Interviewer: Which surface of the target does this nanobody cover?

Designer: The target is a HicA family toxin from a Cloacimonadota bacterium. The nanobody covers a strand, the adjacent face of a helix and a few loop residues, a patch that mixes aromatic and charged side chains. All structures and effects on binding here are computer predictions, not measurements.

Interviewer: Both chains are numbered sequentially, with no antibody numbering scheme.

The target is: MSKKEKLLKKLRNNSINASELRTLLGKCGWLKDRTKGSHEQWYCDKLRYTLATHDNDLKLYVIKDFIEFLKGE

The starting nanobody, our first baseline, is: QVQLVETGGGLVQAGGSLRLSCAASGSTSSLYGGGWFRQAPGKEREFVATITFRGGSTYYADSVKGRFTISRDNGKNMVYLQMHSLKPEDTAIYYCAAGYNINRISESDYDYWGQGTQVTVSS

Predicted complex (target, then binder):
Amino acid sequence: MSKKEKLLKKLRNNSINASELRTLLGKCGWLKDRTKGSHEQWYCDKLRYTLATHDNDLKLYVIKDFIEFLKGE
Amino acid sequence: QVQLVETGGGLVQAGGSLRLSCAASGSTSSLYGGGWFRQAPGKEREFVATITFRGGSTYYADSVKGRFTISRDNGKNMVYLQMHSLKPEDTAIYYCAAGYNINRISESDYDYWGQGTQVTVSS
Repeated sequence: MSKKEKLLKKLRNNSINASELRTLLGKCGWLKDRTKGSHEQWYCDKLRYTLATHDNDLKLYVIKDFIEFLKGE
Repeated sequence: QVQLVETGGGLVQAGGSLRLSCAASGSTSSLYGGGWFRQAPGKEREFVATITFRGGSTYYADSVKGRFTISRDNGKNMVYLQMHSLKPEDTAIYYCAAGYNINRISESDYDYWGQGTQVTVSS
């Protein structure tokens, strides 16, 4: 199982943290803008996701949104 | 660009119901989510509810959970807020918002805003 597939499984199982999501987003072709202060910006086409640089936990609705958006990866 | 126009505000008695509508026009096909915020006199604008357009995934502020329902009609480019069991503290200007950020609960997460519709709940 690839690292991407392992991370997608963690996402679907609601066990992914912010560090792992960053890795998964990179493997799914999302790009990171430069970090500004305590936040970093990820983007894919027009979509954005903003992360606090010191948070490792993800809100449940964020995980649910990424499950839906990354469906078929 | 996207334009948002709210309708459906008005005066209602406590315990009553209202349905707010938000019509989106312009380049709407790539929008990620829509939401509702409200601002009572003398207070900061606060999050009420959000929905994703593709999957219909919703999230609500604790103060409205169980009383308000957000929905959408992608064929008409509409977002709705159905409000039940209204209380005087729900009195506010209600704003529709839409955007591209997967974070969906802060004002800064939204790219487009309507001009607002007044909801007044009398006791």

How does Y32D fare?

Designer: The binder's Tyr32, in CDR1, rests against the target's Leu47 and Asp65 and hydrogen bonds to Asp65. The modelled interface deteriorates sharply, and the mutant cannot be placed reliably. Losing the ring and putting a negative charge near Asp65 probably both contribute.

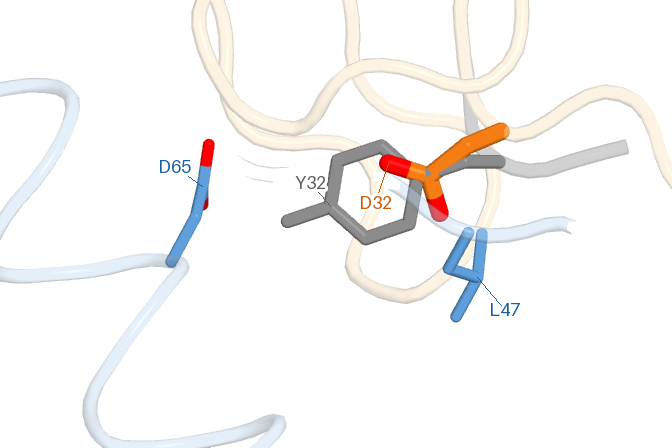
Y32D beside the target's Leu47 and Asp65, with the old side chain in gray, the new one in orange and target residues in blue. Each close-up shows one of several predicted models, with close polar atoms joined by dashes; the discussion ignores those that don't recur across predictions.

Interviewer: What about R54Q+N101Q?

Designer: Arg54, in the binder's CDR2, only grazes the target's Glu68 and Phe69. Asn101, in CDR3, lies against the target's Arg48 and hydrogen bonds to Thr50. The pair is predicted to be tolerated, without gain, so the baseline stays. Gln54 makes no lasting contact, while Gln101 keeps both interactions and adds a hydrogen bond to the target's Tyr49 backbone. The binder's Ile102 loses contact with Asp65, which may offset that.

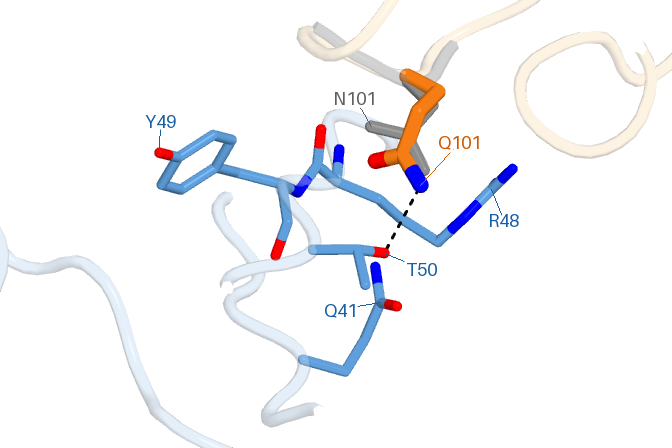
N101Q with the target's Gln41, Arg48, Tyr49 and Thr50.

Interviewer: What does I102F do?

Designer: The binder's Ile102 sits among the target's Trp30, Tyr49, Asp65 and Phe66, and its backbone hydrogen bonds to that of Arg48. The modelled interface improves greatly, and this mutant becomes the baseline. Phe102 keeps all those contacts and also reaches the target's Leu47 and Phe69. The ring seems to fill a largely aromatic pocket between strand and helix more completely.

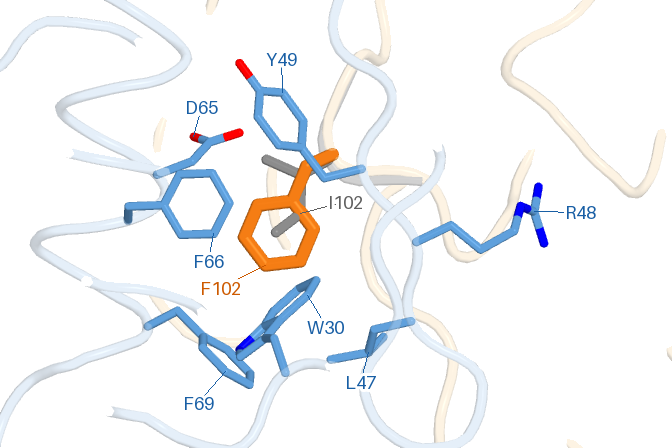
I102F among the target's Trp30, Leu47, Arg48, Tyr49, Asp65, Phe66 and Phe69.

Interviewer: And F102S at the same position?

Designer: That replaces the binder ring lying in the pocket, and it is predicted to be severely damaging. No dependable binding arrangement emerges. Serine is small and polar, so it presumably leaves the hydrophobic lining uncovered.

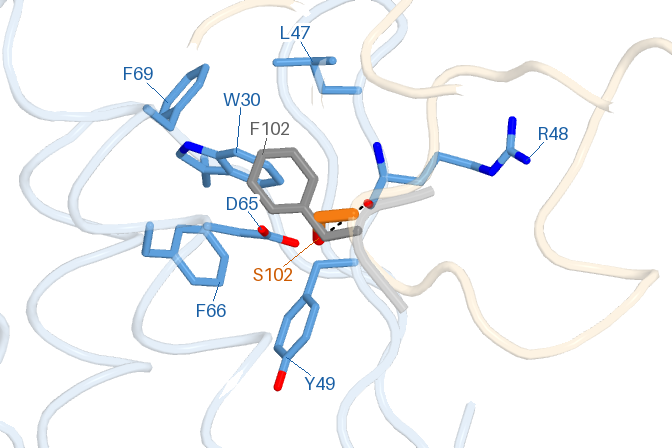
F102S with the target's Trp30, Leu47, Tyr49, Phe66 and Phe69.

Interviewer: How does Y100L+N103W compare with the baseline?

Designer: The binder's Tyr100 touches the target's Lys46 and Leu47 and pairs with Arg48 backbone to backbone. Its Asn103 touches the target's Tyr49 and Thr50, hydrogen bonding to the Thr50 backbone. The modelled interface deteriorates badly, leaving the binder's position uncertain. Both residues help hold CDR3 along the strand, so losing the ring or swapping a small amide for a bulky indole could disturb it. Their effects cannot be separated.

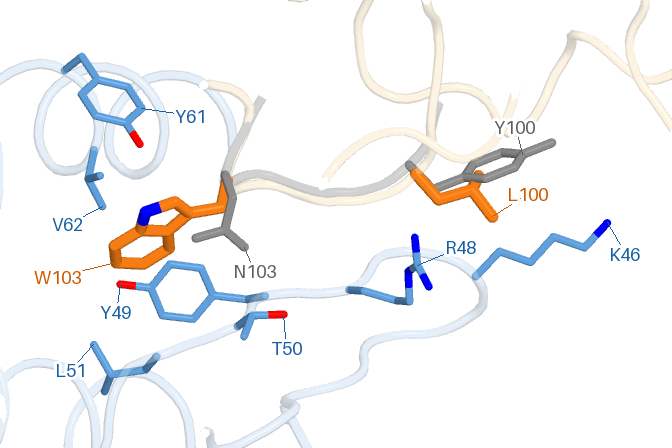
Y100L+N103W with the target's Lys46, Arg48, Tyr49, Thr50 and Tyr61.

Interviewer: What happens with T52K?

Designer: In the baseline, the binder's Thr52 hydrogen bonds to Glu68 on the target helix. Lysine is predicted to be very damaging. Yet it forms a salt bridge with Glu68, touches Asp65 and hydrogen bonds to its backbone. Those contacts don't explain the result, although the binder's Tyr32 stops resting against Asp65, so lysine may be disturbing a useful neighbour.

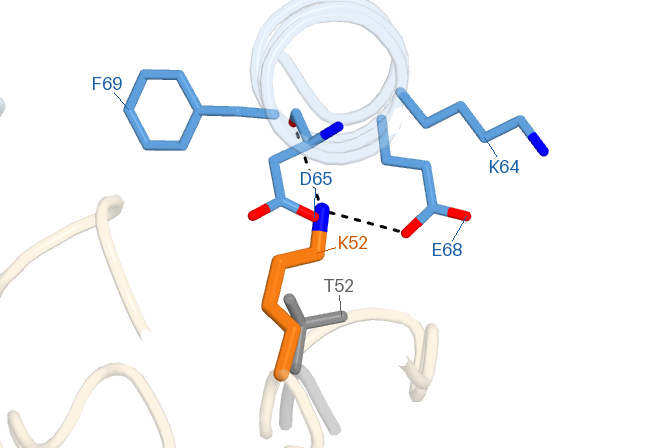
T52K near the target's Lys64, Asp65, Glu68 and Phe69.

Interviewer: What do the predictions say about Y100V+R104K?

Designer: The binder's Tyr100 lies against the target's Lys46 and Leu47, while its Arg104 lies against Tyr61 and forms a salt bridge with Asp65. The modelled interface deteriorates steeply, with no trustworthy placement. Valine lacks the ring, and lysine keeps the charge but lacks arginine's flat, multiply hydrogen-bonding end. Both mutants without Tyr100 fare poorly, which suggests it matters, but neither isolates it.

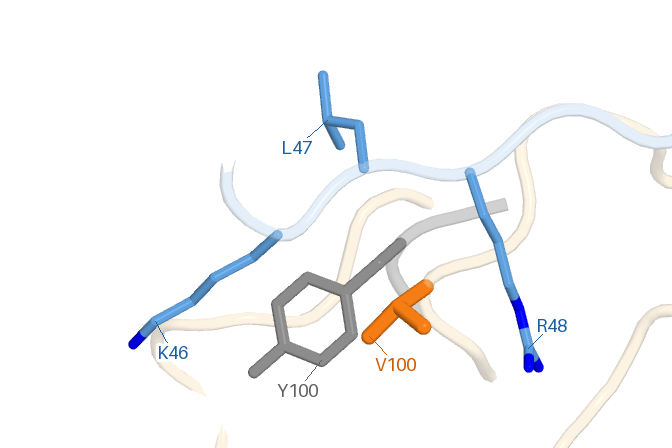
Y100V beside the target's Lys46, Leu47 and Arg48.

Interviewer: And T52E+G55W?

Designer: The binder's Thr52 and Gly55 both hydrogen bond to the target's Glu68, glycine through its backbone. The pair is predicted to be tolerated, and the baseline stands. Glu52 touches the target's Asp65, bringing like charges together, while Trp55 lies against Glu68 and Phe69. A penalty and a gain may cancel, but the pair alone cannot show that.

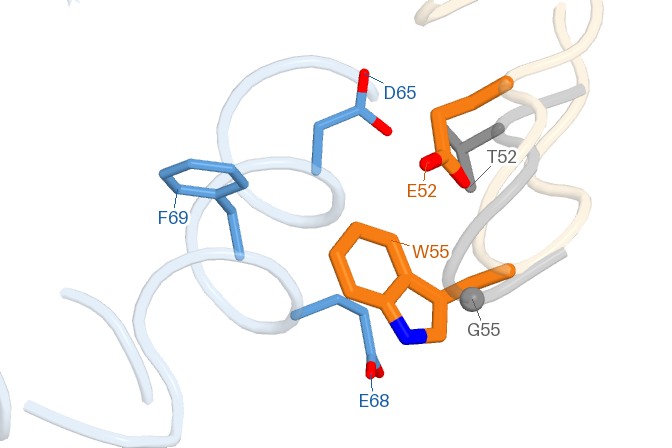
T52E+G55W with the target's Asp65, Glu68 and Phe69.

Interviewer: How does F102W turn out?

Designer: The binder's Phe102 contacts the target's Trp30, Leu47, Tyr49, Asp65, Phe66 and Phe69. Tryptophan is predicted to be highly damaging, and the complex has no well-defined arrangement. The pocket appears to have a size limit: isoleucine fits, phenylalanine fits better, and the double ring is probably too large.

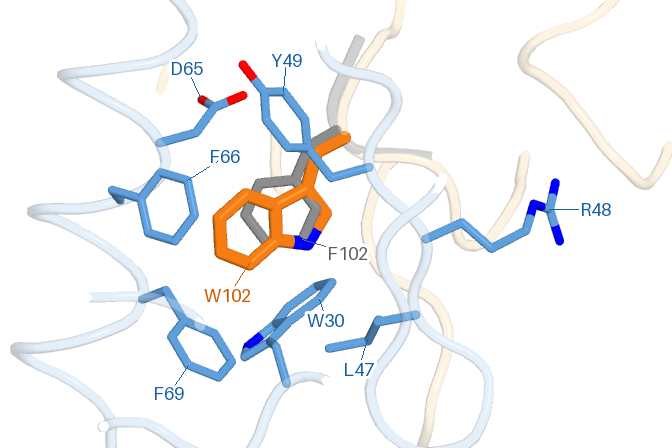
F102W with the target's Trp30, Leu47, Tyr49, Phe66 and Phe69.

Interviewer: What about G55A?

Designer: The binder's Gly55 offers a backbone hydrogen bond to the target's Glu68. The modelled interface is essentially unchanged, so glycine stays. Alanine touches Glu68 instead of bonding to it, apparently an even trade.

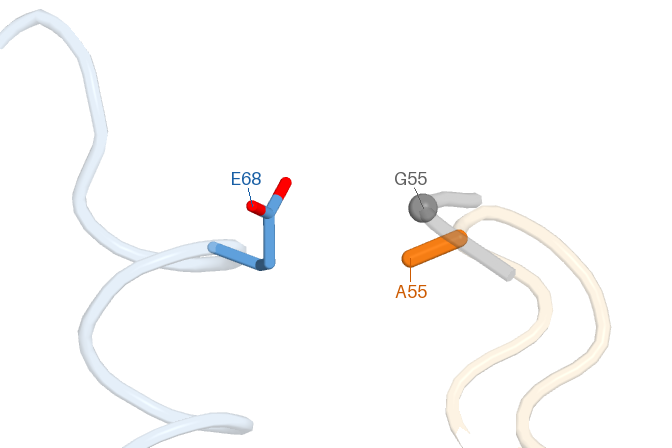
G55A beside the target's Glu68.

Interviewer: And S30N, in CDR1?

Designer: The binder's Ser30 just brushes the target's Lys46 and Leu47. Asparagine is predicted to be tolerated, but brings no benefit and is not kept. It brushes the same residues, as suits a position on the rim.

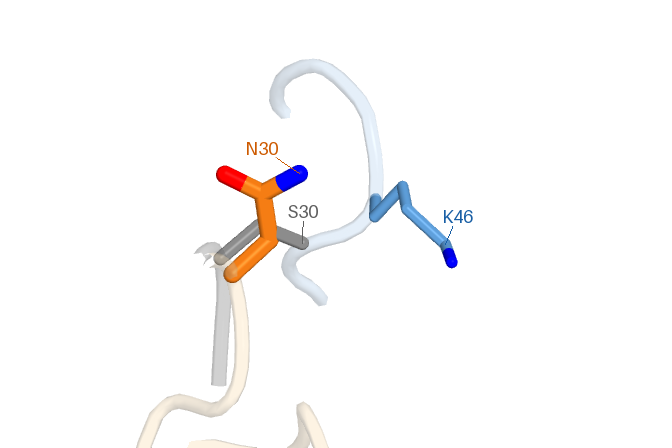
S30N near the target's Lys46.

Interviewer: What does G55N do?

Designer: It replaces the binder glycine whose backbone bonds to the target's Glu68, and the modelled interface holds steady. Asn55 leans against Glu68 much as alanine does, so this baseline seems to have room there. Glycine is retained.

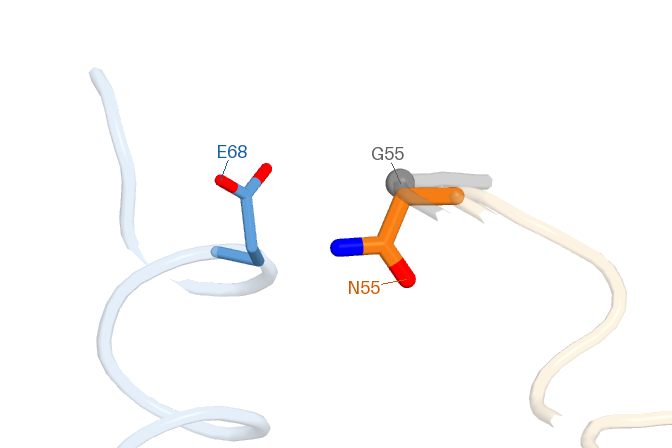
G55N beside the target's Glu68.

Interviewer: How about I105L?

Designer: The binder's Ile105, in CDR3, rests against Tyr61 on the target helix. The replacement is predicted to be advantageous and joins the baseline. Leucine touches the same residue, so the contacts don't explain the gain. Branching farther from the backbone may let it sit more comfortably against the ring.

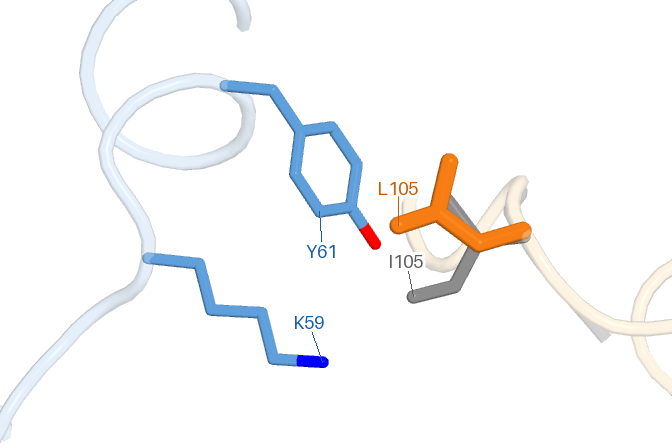
I105L with the target's Lys59 and Tyr61.

Interviewer: What comes of T52S+N101S?

Designer: The binder's Thr52 hydrogen bonds to the target's Glu68, and its Asn101 now simply lies against Arg48. The modelled interface improves, and both replacements are carried forward. Ser52 only skims the target's Asp65, and Ser101 still touches Arg48.

The gains appear elsewhere. The binder's Ser57 hydrogen bonds to Asp65, its Leu105 reaches Lys59, and its Asp109 backbone bonds to Arg48, while its Gly55 loses the bond to Glu68. Smaller side chains may let the loops settle differently, though neither replacement can be credited alone.

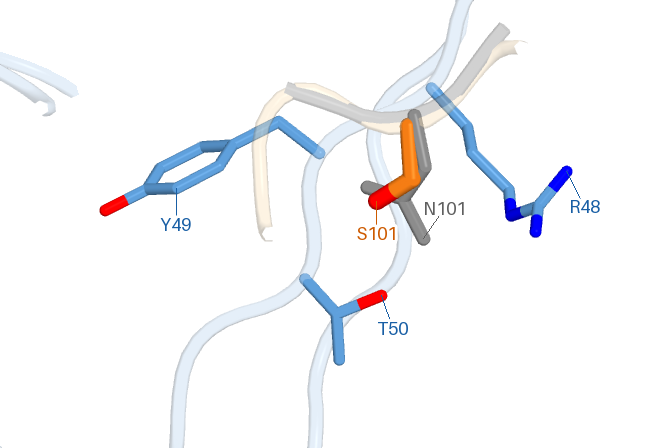
N101S with the target's Arg48, Tyr49 and Thr50.

Interviewer: How does Y32E fare on this baseline?

Designer: The binder's Tyr32 still touches the target's Leu47 and Asp65, with a hydrogen bond to Asp65. Glutamate is predicted to be damaging, so tyrosine stays. Glu32 loses those contacts and puts its charge near Asp65, and a new contact between the binder's Arg54 and the target's Phe69 does not compensate. As with aspartate, repulsion and the missing ring are the likely causes.

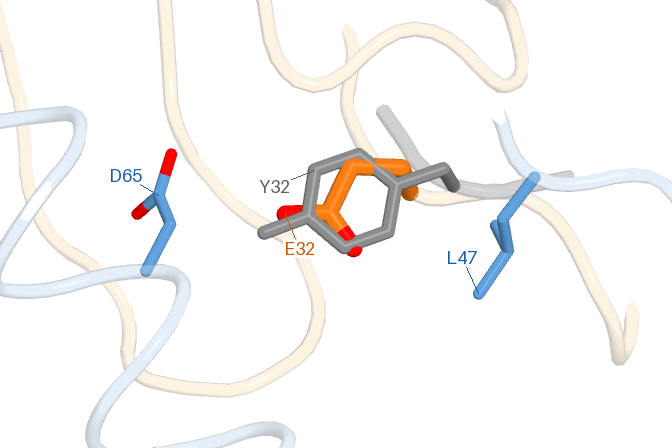
Y32E beside the target's Leu47 and Asp65.

Interviewer: And S30G?

Designer: The binder's Ser30 has only glancing contact with the target's Lys46 and Leu47. The modelled interface is about the same, and the baseline is unchanged. Glycine just skims Leu47, suggesting again that this side chain contributes little.

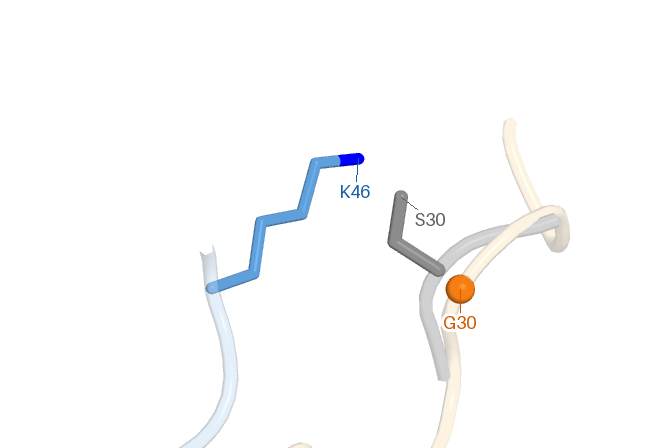
S30G near the target's Lys46.

Interviewer: What does G55N do on the current baseline?

Designer: The binder's Gly55 now only grazes the target's Glu68. This time the modelled interface deteriorates, and glycine stays. Asn55 touches Glu68 and gains a hydrogen bond to the target's Asp65, but the binder's Asp109 loses its backbone bond to Arg48. Asparagine may shift the arrangement reached since its earlier test. A replacement tolerated in one background can be costly in another.

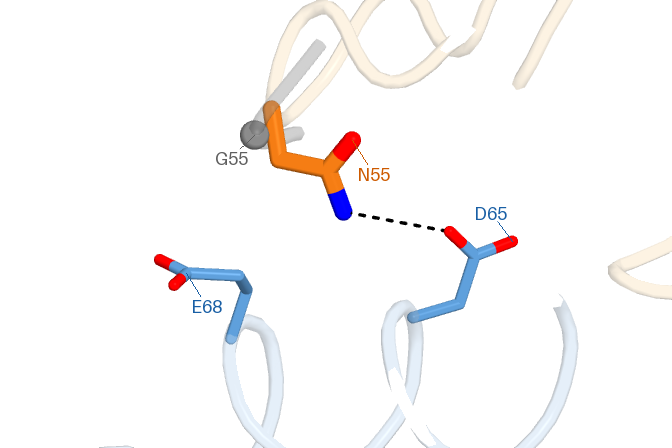
G55N with the target's Asp65 and Glu68.

Interviewer: Which design comes out best overall?

Designer: The one carrying T52S+N101S+I102F+I105L. Its modelled interface is greatly improved over the start and is predicted with confidence.

Its sequence is: QVQLVETGGGLVQAGGSLRLSCAASGSTSSLYGGGWFRQAPGKEREFVATISFRGGSTYYADSVKGRFTISRDNGKNMVYLQMHSLKPEDTAIYYCAAGYSFNRLSESDYDYWGQGTQVTVSS

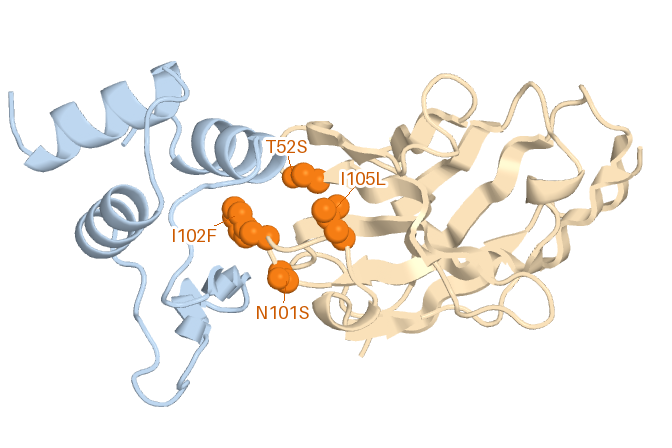
The final complex, with the target in pale blue, the binder in pale orange and the side chains that differ from the start as orange spheres.

Interviewer: So what does this target want from a binder?

Designer: The predictions favor a CDR3 that pairs its backbone with the target's Arg48 and places phenylalanine at binder position 102, in the pocket lined by the target's Trp30, Leu47, Tyr49, Phe66 and Phe69. They favor polar partners for the target's Asp65, supplied by the binder's Tyr32, Ser57 and Arg104, and leucine at 105 against the target's Tyr61.

The binder's Tyr100 and Asn103 along the strand look worth keeping, as does Arg104, though each is only replaced as part of a pair. The binder's Tyr59 also touches Tyr61, and its Asp111 forms a salt bridge with Arg48, but neither is tested. Serines at binder positions 52 and 101 are favored together, with glycine at 55, while position 30 is permissive.

The predictions argue against serine or tryptophan at 102, acidic side chains at 32 and lysine at 52. They also warn against judging a replacement by its new hydrogen bonds alone, since these can come with losses elsewhere in the interface.